Engineer: The target is a PsbP C-terminal domain-containing protein from Bacillota: MSYLDEDFLKLKRREKYAKYSTLETGIYIKDELVEFEPRDIPELNINASLPKTFVRMPLSIAKIKYPSETRPQMIFTSLDTTVNFTFSVYPQDVPLDQVKRVAEQMKAMLKKVNPANIFYDLQAEVAENRALCWFNYKSYAIDDQIYTIMYLLAAEKGKILHGTFSCRFDSMNEWNRAAIQVIQSVKVMDT

The starting nanobody, numbered sequentially along its chain, is: QLQLVESGGGLVQAGGSLRLSCTASGFSLLMGWFRQGPGKEREFVASIILFVGKTYYADSVKGRFTISRDNAKNTLYLQMNSLKSEDTAVYYCATQPDVVDDDTDPDEYAYWGKGTRVTVSS

Co-folded model of the target and the binder:
């Protein structure tokens, strides 16, 4: 294979990955196309677009991975349990214009409780009937480093949704775009 | 304006148990229980940080009391077991929306309930 053939193949890979950059097209993660589908979560009255291969985490595994009594209400996981999306709904009435402030306080408390956490970004996305705020950070577990995106979502007159995305830190760059889009896809079902 | 309503106080014999509840009308990240016994200053009992789930207890109640929160109901609980006469007090629920340095300091808490009386008889 000539040097021109190698450059052409690299360009073709770039073009392919650029075409597959949304939940609708699927997204390449570690050179594998991950396809997404809407998932109803009727226990929480929400819908989210999740990877087709993700399953609800069995309770026995959830007790190990999330040992706190504040364990997430719903956990979807990869088959090896290393990539996780969590969802919890609370009946508190949080005004849309307060969602960012509450998320900022959550971040500050996480920093106080665990000063080794390294925080990167905080983004607020406010619409007429919806407010989303998420932030991301690195944390340390026994023999591992974890990348987490924590989010709050409020819809008009309703519940507040809290959840996380997590993966091993060395997978952050591969998962980050998809994880943010999954979080942005979350809908509170009104009817 | 955040409102806090305590319930579950009453008369109980030493060695007995009670469960206190506090229902909040708003969202707050730090919640705690304090108490004031006859002729005493208000003292810290227990605290919990929402979502993170970290709990702290005063030494005098550790092992006997358990703080918990039902996130779905926005309700804070204090399970009190092996009650002693020195546990007799008015118990207060308190919350703070902002980050604090010392969650055992009552001056760090912004909102307070009216209290519920617990009497432990011998």
């Amino acid at each position: 294979m000539s040097y021109l053939d190698e450059d052409f193949l690299k360009l073709k890979r770039r073009e392919k990955y650029a075409k597959y950059s949304t939940l609708e097209t699927g997204i390449y993660i570690k050179d594998e196309l991950v396809e997404f589908e809407p998932r109803d979560i009727p226990e929480l009255n929400i819908n989210a677009s999740l990877p087709k291969t993700f399953v609800r985490m069995p309770l026995s595994i959830a007790k190990i991975k999330y040992p706190s009594e504040t364990r997430p209400q719903m956990i979807f996981t990869s088959l090896d349990t290393t990539v996780n999306f969590t969802f919890s709904v609370y009946p508190q009435d949080v005004p849309l214009d307060q969602v960012k402030r509450v998320a900022e306080q959550m971040k500050a408390m996480l920093k106080k409780v665990n000063p080794a956490n390294i925080f990167y970004d905080l983004q607020a996305e406010v619409a007429e009937n919806r407010a989303l705020c998420w932030f991301n950070y690195k944390s340390y577990a026994i023999d591992d480093q974890i990348y987490t995106i924590m989010y709050l979502l409020a819809a008009e007159k309703g519940k507040i949704l809290h959840g996380t995305f997590s993966c091993r830190f060395d997978s952050m760059n591969e998962w980050n775009r998809a994880a943010i889009q999954v979080i942005q896809s979350v809908k509170v079902m009104d009817t | 304006q955040l409102q806090l309503v305590e319930s579950g106080g009453g008369l109980v014999q030493a060695g007995g148990s009670l469960r206190l509840s506090c229902t909040a009308s708003g969202f707050s990240l730090l919640m705690g229980w304090f108490r004031q016994g006859p002729g005493k200053e208000r003292e810290f009992v227990a605290s919990i940080i929402l979502f993170v789930g970290k709990t702290y207890y005063a030494d005098s109640v550790k092992g006997r009391f358990t703080i918990s929160r039902d996130n779905a109901k926005n309700t804070l609980y204090l399970q009190m077991n092996s009650l002693k006469s020195e546990d007799t007090a008015v118990y207060y629920c308190a919350t703070q929306p902002d980050v604090v340095d010392d969650d055992t300091d009552p001056d760090e808490y912004a909102y307070w309930g009216k209290g519920t009386r617990v009497t432990v008889s011998s």

Analyst: All structures and outcomes here are computed predictions, not measurements.

Engineer: The first swap is D98L. The starting binder has no reliable pose, so its Asp98 has no assignable contacts. Is this an upgrade or a downgrade?

Analyst: A predicted downgrade. The pose remains uncertain, so contacts cannot explain it.

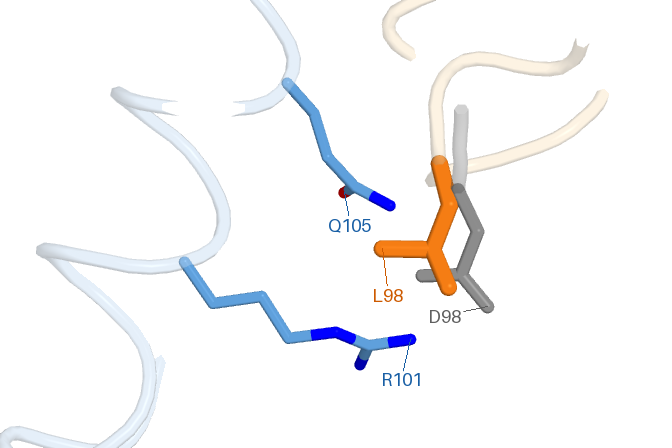
D98L near target Arg101 and Gln105, with the old binder laid onto the new pose (old side chain gray, new orange, target residues blue). Dashes in these pictures mark polar contacts in a single prediction; some don't hold up in repeat predictions, and the text doesn't count them.

Engineer: How does D98I, at the same position, alter the interaction?

Analyst: It leaves the modelled interaction about the same, still without a settled pose. Isoleucine and leucine are both hydrophobic, so lost charge alone seems not to explain leucine's result.

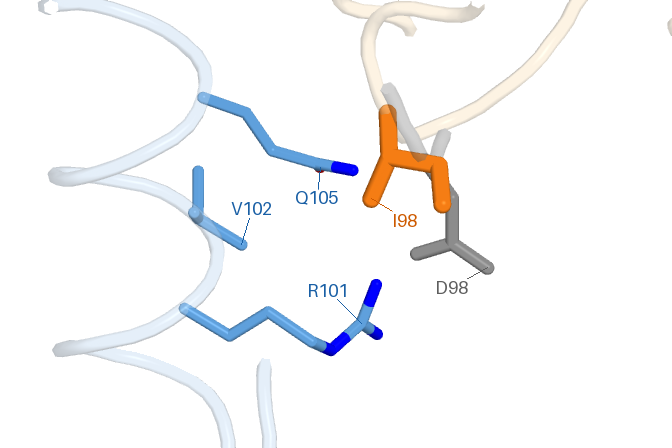
D98I near target Arg101, Val102 and Gln105, with the old binder laid onto the new pose.

Engineer: Does D98N bind more tightly than the parent?

Analyst: No, predicted binding is essentially unchanged. A neutral amide of similar size leaves the pose unresolved, and the binder keeps Asp98.

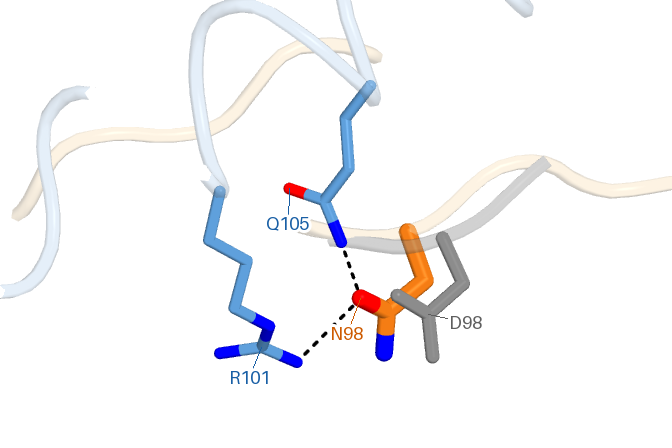
D98N beside target Arg101 and Gln105.

Engineer: V100W enlarges binder Val100, whose partners are also unknown. Is it an upgrade?

Analyst: No, a predicted downgrade. The tryptophan cannot be placed reliably, so the cause is unclear.

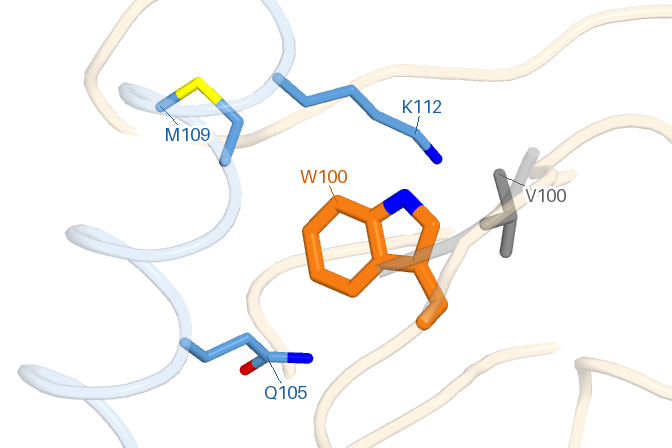
V100W with target Gln105, Met109 and Lys112.

Engineer: G53N adds a side chain at binder Gly53, which has no established contacts. Upgrade or downgrade?

Analyst: Neither; a sideways move in the prediction. Asn53 hydrogen-bonds to and rests against target Thr70, in a loop. That bond may only repay the cost of displacing water. The swap is not kept.

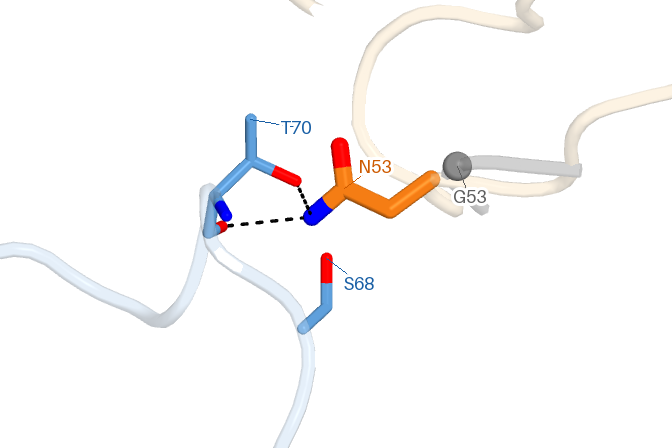
G53N near target Ser68 and Thr70.

Engineer: Binder Leu30 and Val52 are likewise unplaced. How does L30W+V52Q alter the interaction?

Analyst: The computed interaction is diminished. No dependable pose emerges, and neither swap can be blamed alone.

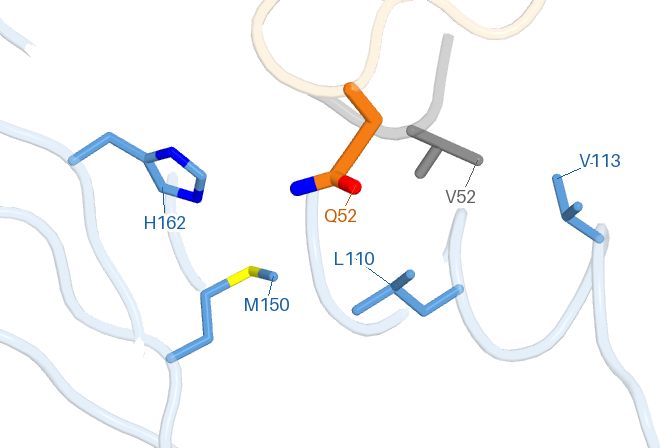
V52Q with target Leu110, Val113, Met150 and His162.

Engineer: V99D puts a charge at binder Val99, also without known partners. Does it bind more tightly?

Analyst: No; predicted binding is weaker. Burying a carboxylate would be costly, but with the pose uncertain, that is conjecture.

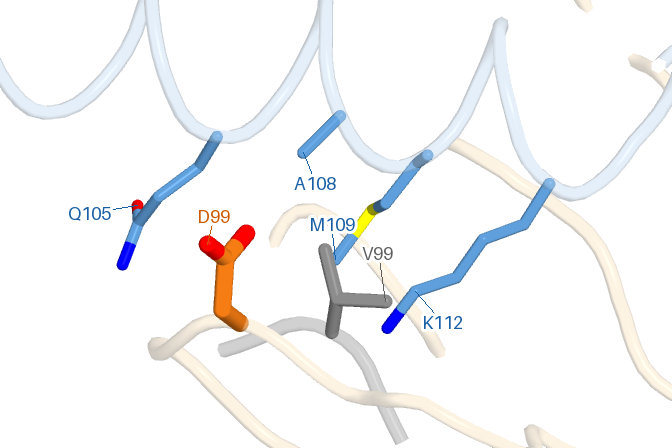
V99D near target Gln105, Ala108, Met109 and Lys112.

Engineer: P97L replaces binder Pro97, whose contacts are undefined too. Is it an upgrade?

Analyst: Yes, a predicted upgrade, and it becomes the parent. The binder now has a defined pose, with Leu97 against Val102 on a target helix. Leucine may help through hydrophobic contact, or removing proline may free the loop's backbone to fit.

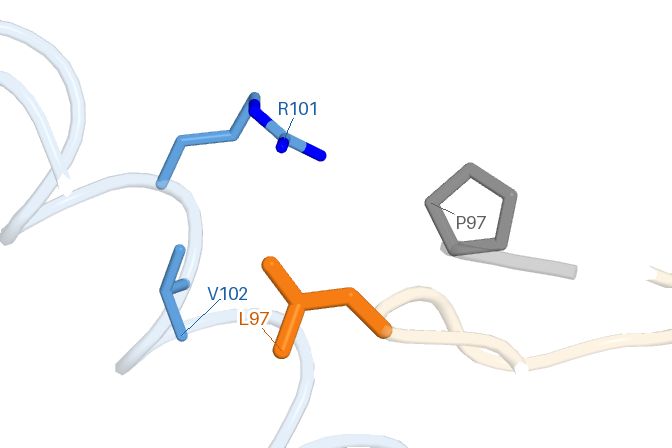
P97L beside target Arg101 and Val102.

Engineer: In this parent, binder Phe27 lies against target Tyr90, Gln92 and Ile160, and binder Ile49 against target Met109. Is F27V+I49P an upgrade or a downgrade?

Analyst: A large predicted downgrade, and the pose becomes uncertain again. Valine lacks the ring's reach, and proline may distort the backbone; this round cannot separate the two.

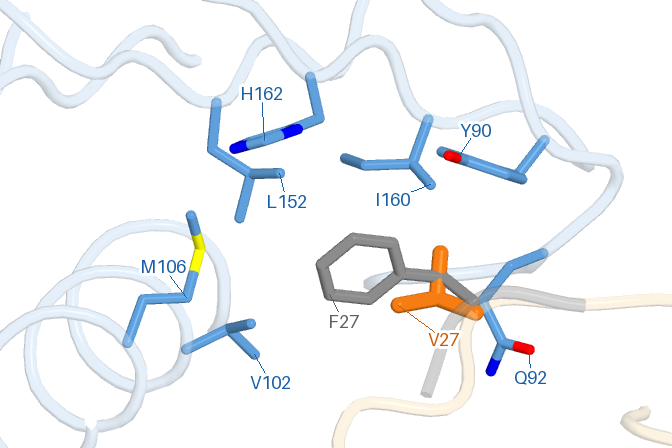
F27V laid onto the earlier design's pose, near target Tyr90, Gln92, Met106 and Ile160.

Engineer: Binder Val100 makes a backbone hydrogen bond to target Lys112. How does V100Y alter the interaction?

Analyst: The predicted interaction is essentially unaltered. Tyr100 keeps the bond and leans on target Met109 and Lys112, while binder Asp98 gains a hydrogen bond to target Gln105. Binder Val99 loses Met109, however, so gains and losses may cancel.

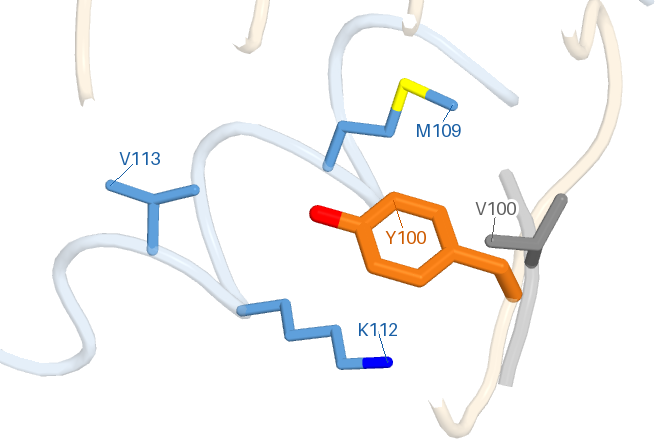
V100Y with target Met109, Lys112 and Val113.

Engineer: The parent's Val99 touches target Ala108 and Met109, with a backbone hydrogen bond to Gln105. Does V99A bind more tightly?

Analyst: Yes, it is predicted to, and it becomes the parent. Ala99 keeps the bond but loses the packing, so contacts alone don't explain the gain. Perhaps a small, uncharged side chain lets the loop sit more comfortably against the helix.

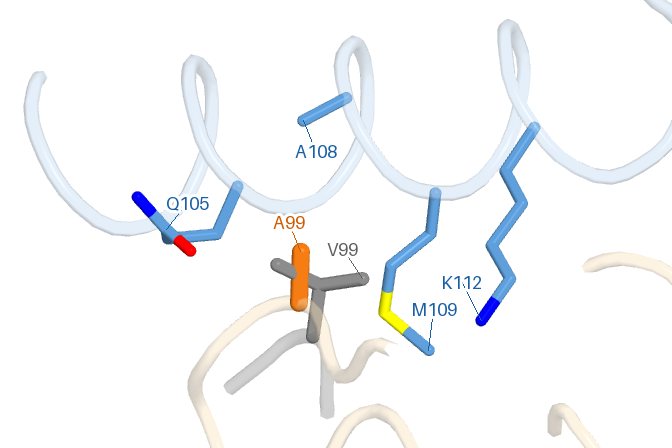
V99A beside target Gln105, Ala108, Met109 and Lys112.

Engineer: Binder Phe51 nestles among target Met106, Met109, Leu110 and Met150. Is F51M an upgrade?

Analyst: No, more of a sidegrade in the model. Met51 reaches the same residues, suggesting that a flexible hydrophobic chain can stand in for the ring. Elsewhere, binder Phe27 gains target Met106 and His162, while binder Leu29 loses target Met109. Phe51 stays.

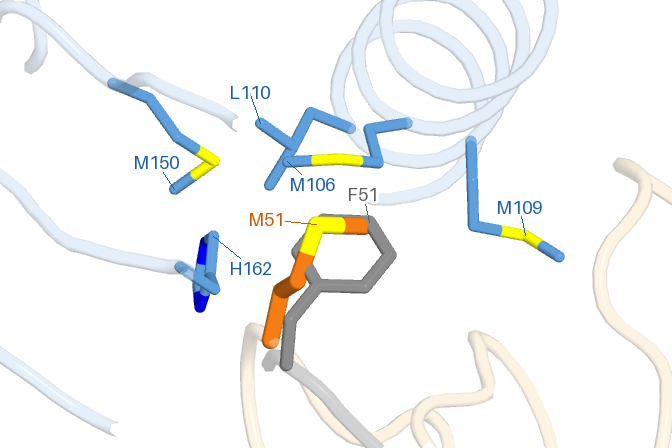
F51M among target Met106, Met109, Leu110 and Met150.

Engineer: Binder Val52 only grazes target Thr70 and Leu110. Is V52W an upgrade or a downgrade?

Analyst: A large predicted downgrade, leaving no trustworthy pose. Light contact need not mean spare room, and the indole is probably too bulky here.

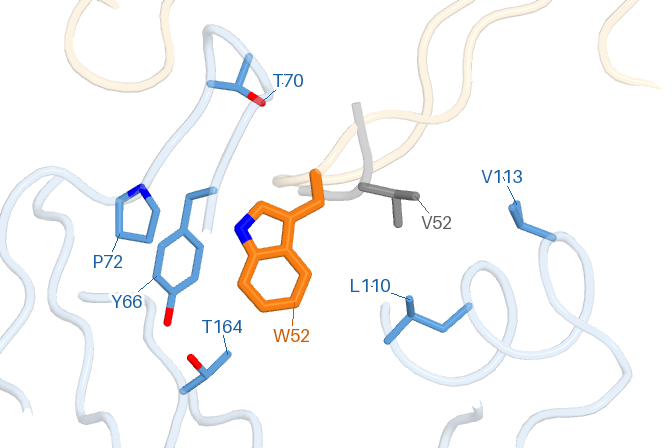
V52W near target Thr70, Pro72, Leu110 and Val113.

Engineer: Binder Gly26 just brushes target Pro91. How does G26Y alter the interaction?

Analyst: The modelled interaction is diminished. Tyr26 reaches target Asp93, Val94 and Pro95, and binder Asn74 hydrogen-bonds to target Gln92. But binder Phe27, Ile49 and Lys54 lose target Leu152, Met109 and Val113, respectively. Engaging the target loop may draw the binder away from more useful packing.

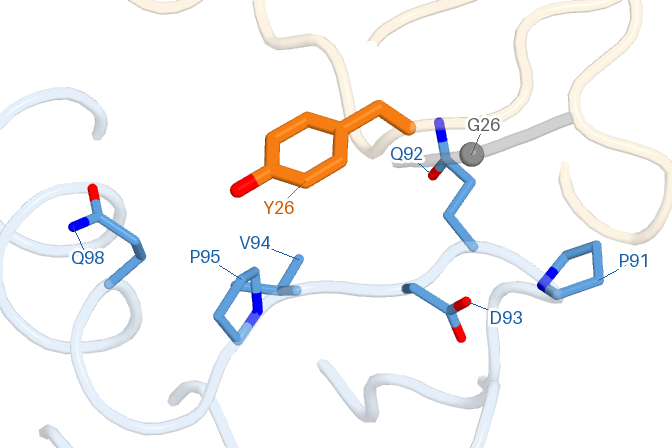
G26Y beside target Pro91, Asp93, Val94 and Pro95.

Engineer: Binder Phe51 occupies its methionine-rich patch, while binder Asp102 hardly meets target Lys112. Does F51L+D102Y bind more tightly than the parent?

Analyst: No; predicted binding is far weaker. Leu51 keeps target Met106 and Leu110 but loses Met109 and Met150, and Tyr102 finds no lasting partner. Leucine may lack the reach of phenylalanine or methionine, though removing a negative charge near Lys112 could also matter.

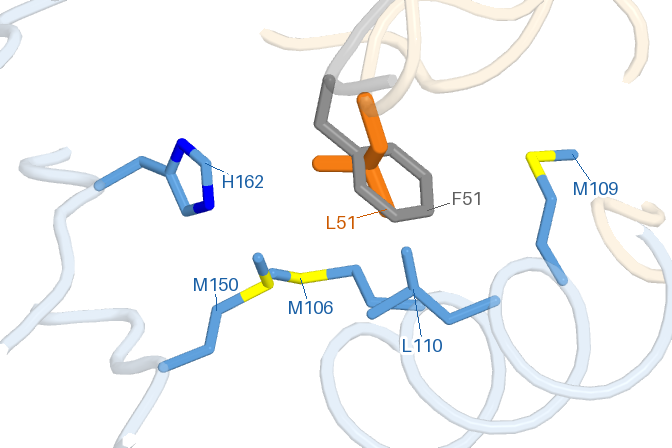
F51L among target Met106, Met109, Leu110 and Met150.

Engineer: Binder Val52 still skims target Thr70 and Leu110, and binder Asp103 has no consistent target contact. Is V52I+D103V an upgrade?

Analyst: Yes, a predicted upgrade, and both swaps are kept. Ile52 settles against target Leu110, while Val103 has no steady partner. Binder Asn74 gains target Gln92, although binder Leu97 loses target Val102 and binder Val100 loses its bond to target Lys112. One extra carbon plausibly fills a gap too small for tryptophan, but neither swap is tested alone.

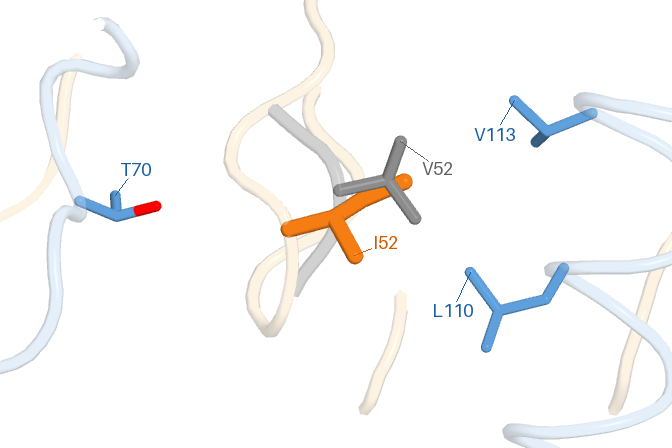
V52I with target Thr70, Leu110 and Val113.

Engineer: Which design comes out best overall?

Analyst: The one carrying V52I+P97L+V99A+D103V. It is predicted to bind far better than the start, with a confidently modelled interface: QLQLVESGGGLVQAGGSLRLSCTASGFSLLMGWFRQGPGKEREFVASIILFIGKTYYADSVKGRFTISRDNAKNTLYLQMNSLKSEDTAVYYCATQLDAVDDVTDPDEYAYWGKGTRVTVSS

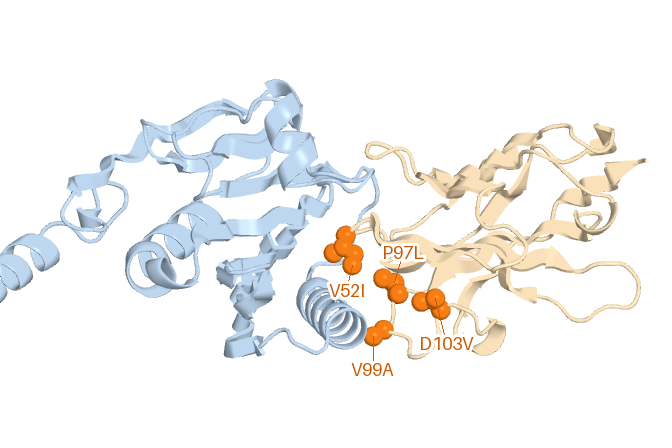
The whole final complex, with the target pale blue, the binder pale orange and side chains that differ from the start as orange spheres.

Engineer: What does this target want from a binder?

Analyst: The predictions favor hydrophobic coverage of its helical face and neighboring strands. Binder position 51 suits phenylalanine or methionine, reaching target Met106, Met109, Leu110 and Met150. The binder's aromatic Phe27 spans target Tyr90, Val94, Val102, Met106 and Ile160, while its aliphatic Leu29, Ile49 and Ile52 add packing along the helix.

Polar contacts complete the site. Binder Asp98 and Asp101 form salt bridges with target Arg101 and Lys112, respectively, and binder Ala99 makes a backbone hydrogen bond to target Gln105. In that binder loop, the predictions favor leucine over proline at 97, even though its direct contact does not persist, and small alanine at 99, which touches target Ala108 and Met109 in the final model.

They disfavor tryptophan at binder position 52 and tyrosine at 26, and, on the uncertainly posed start, leucine at 98, aspartate at 99 and tryptophan at 100. Shortening Phe27 or Phe51 and putting proline at 49 also look risky, though that evidence comes from paired swaps. Added contacts at the edge appear to be worth little if the central packing loosens.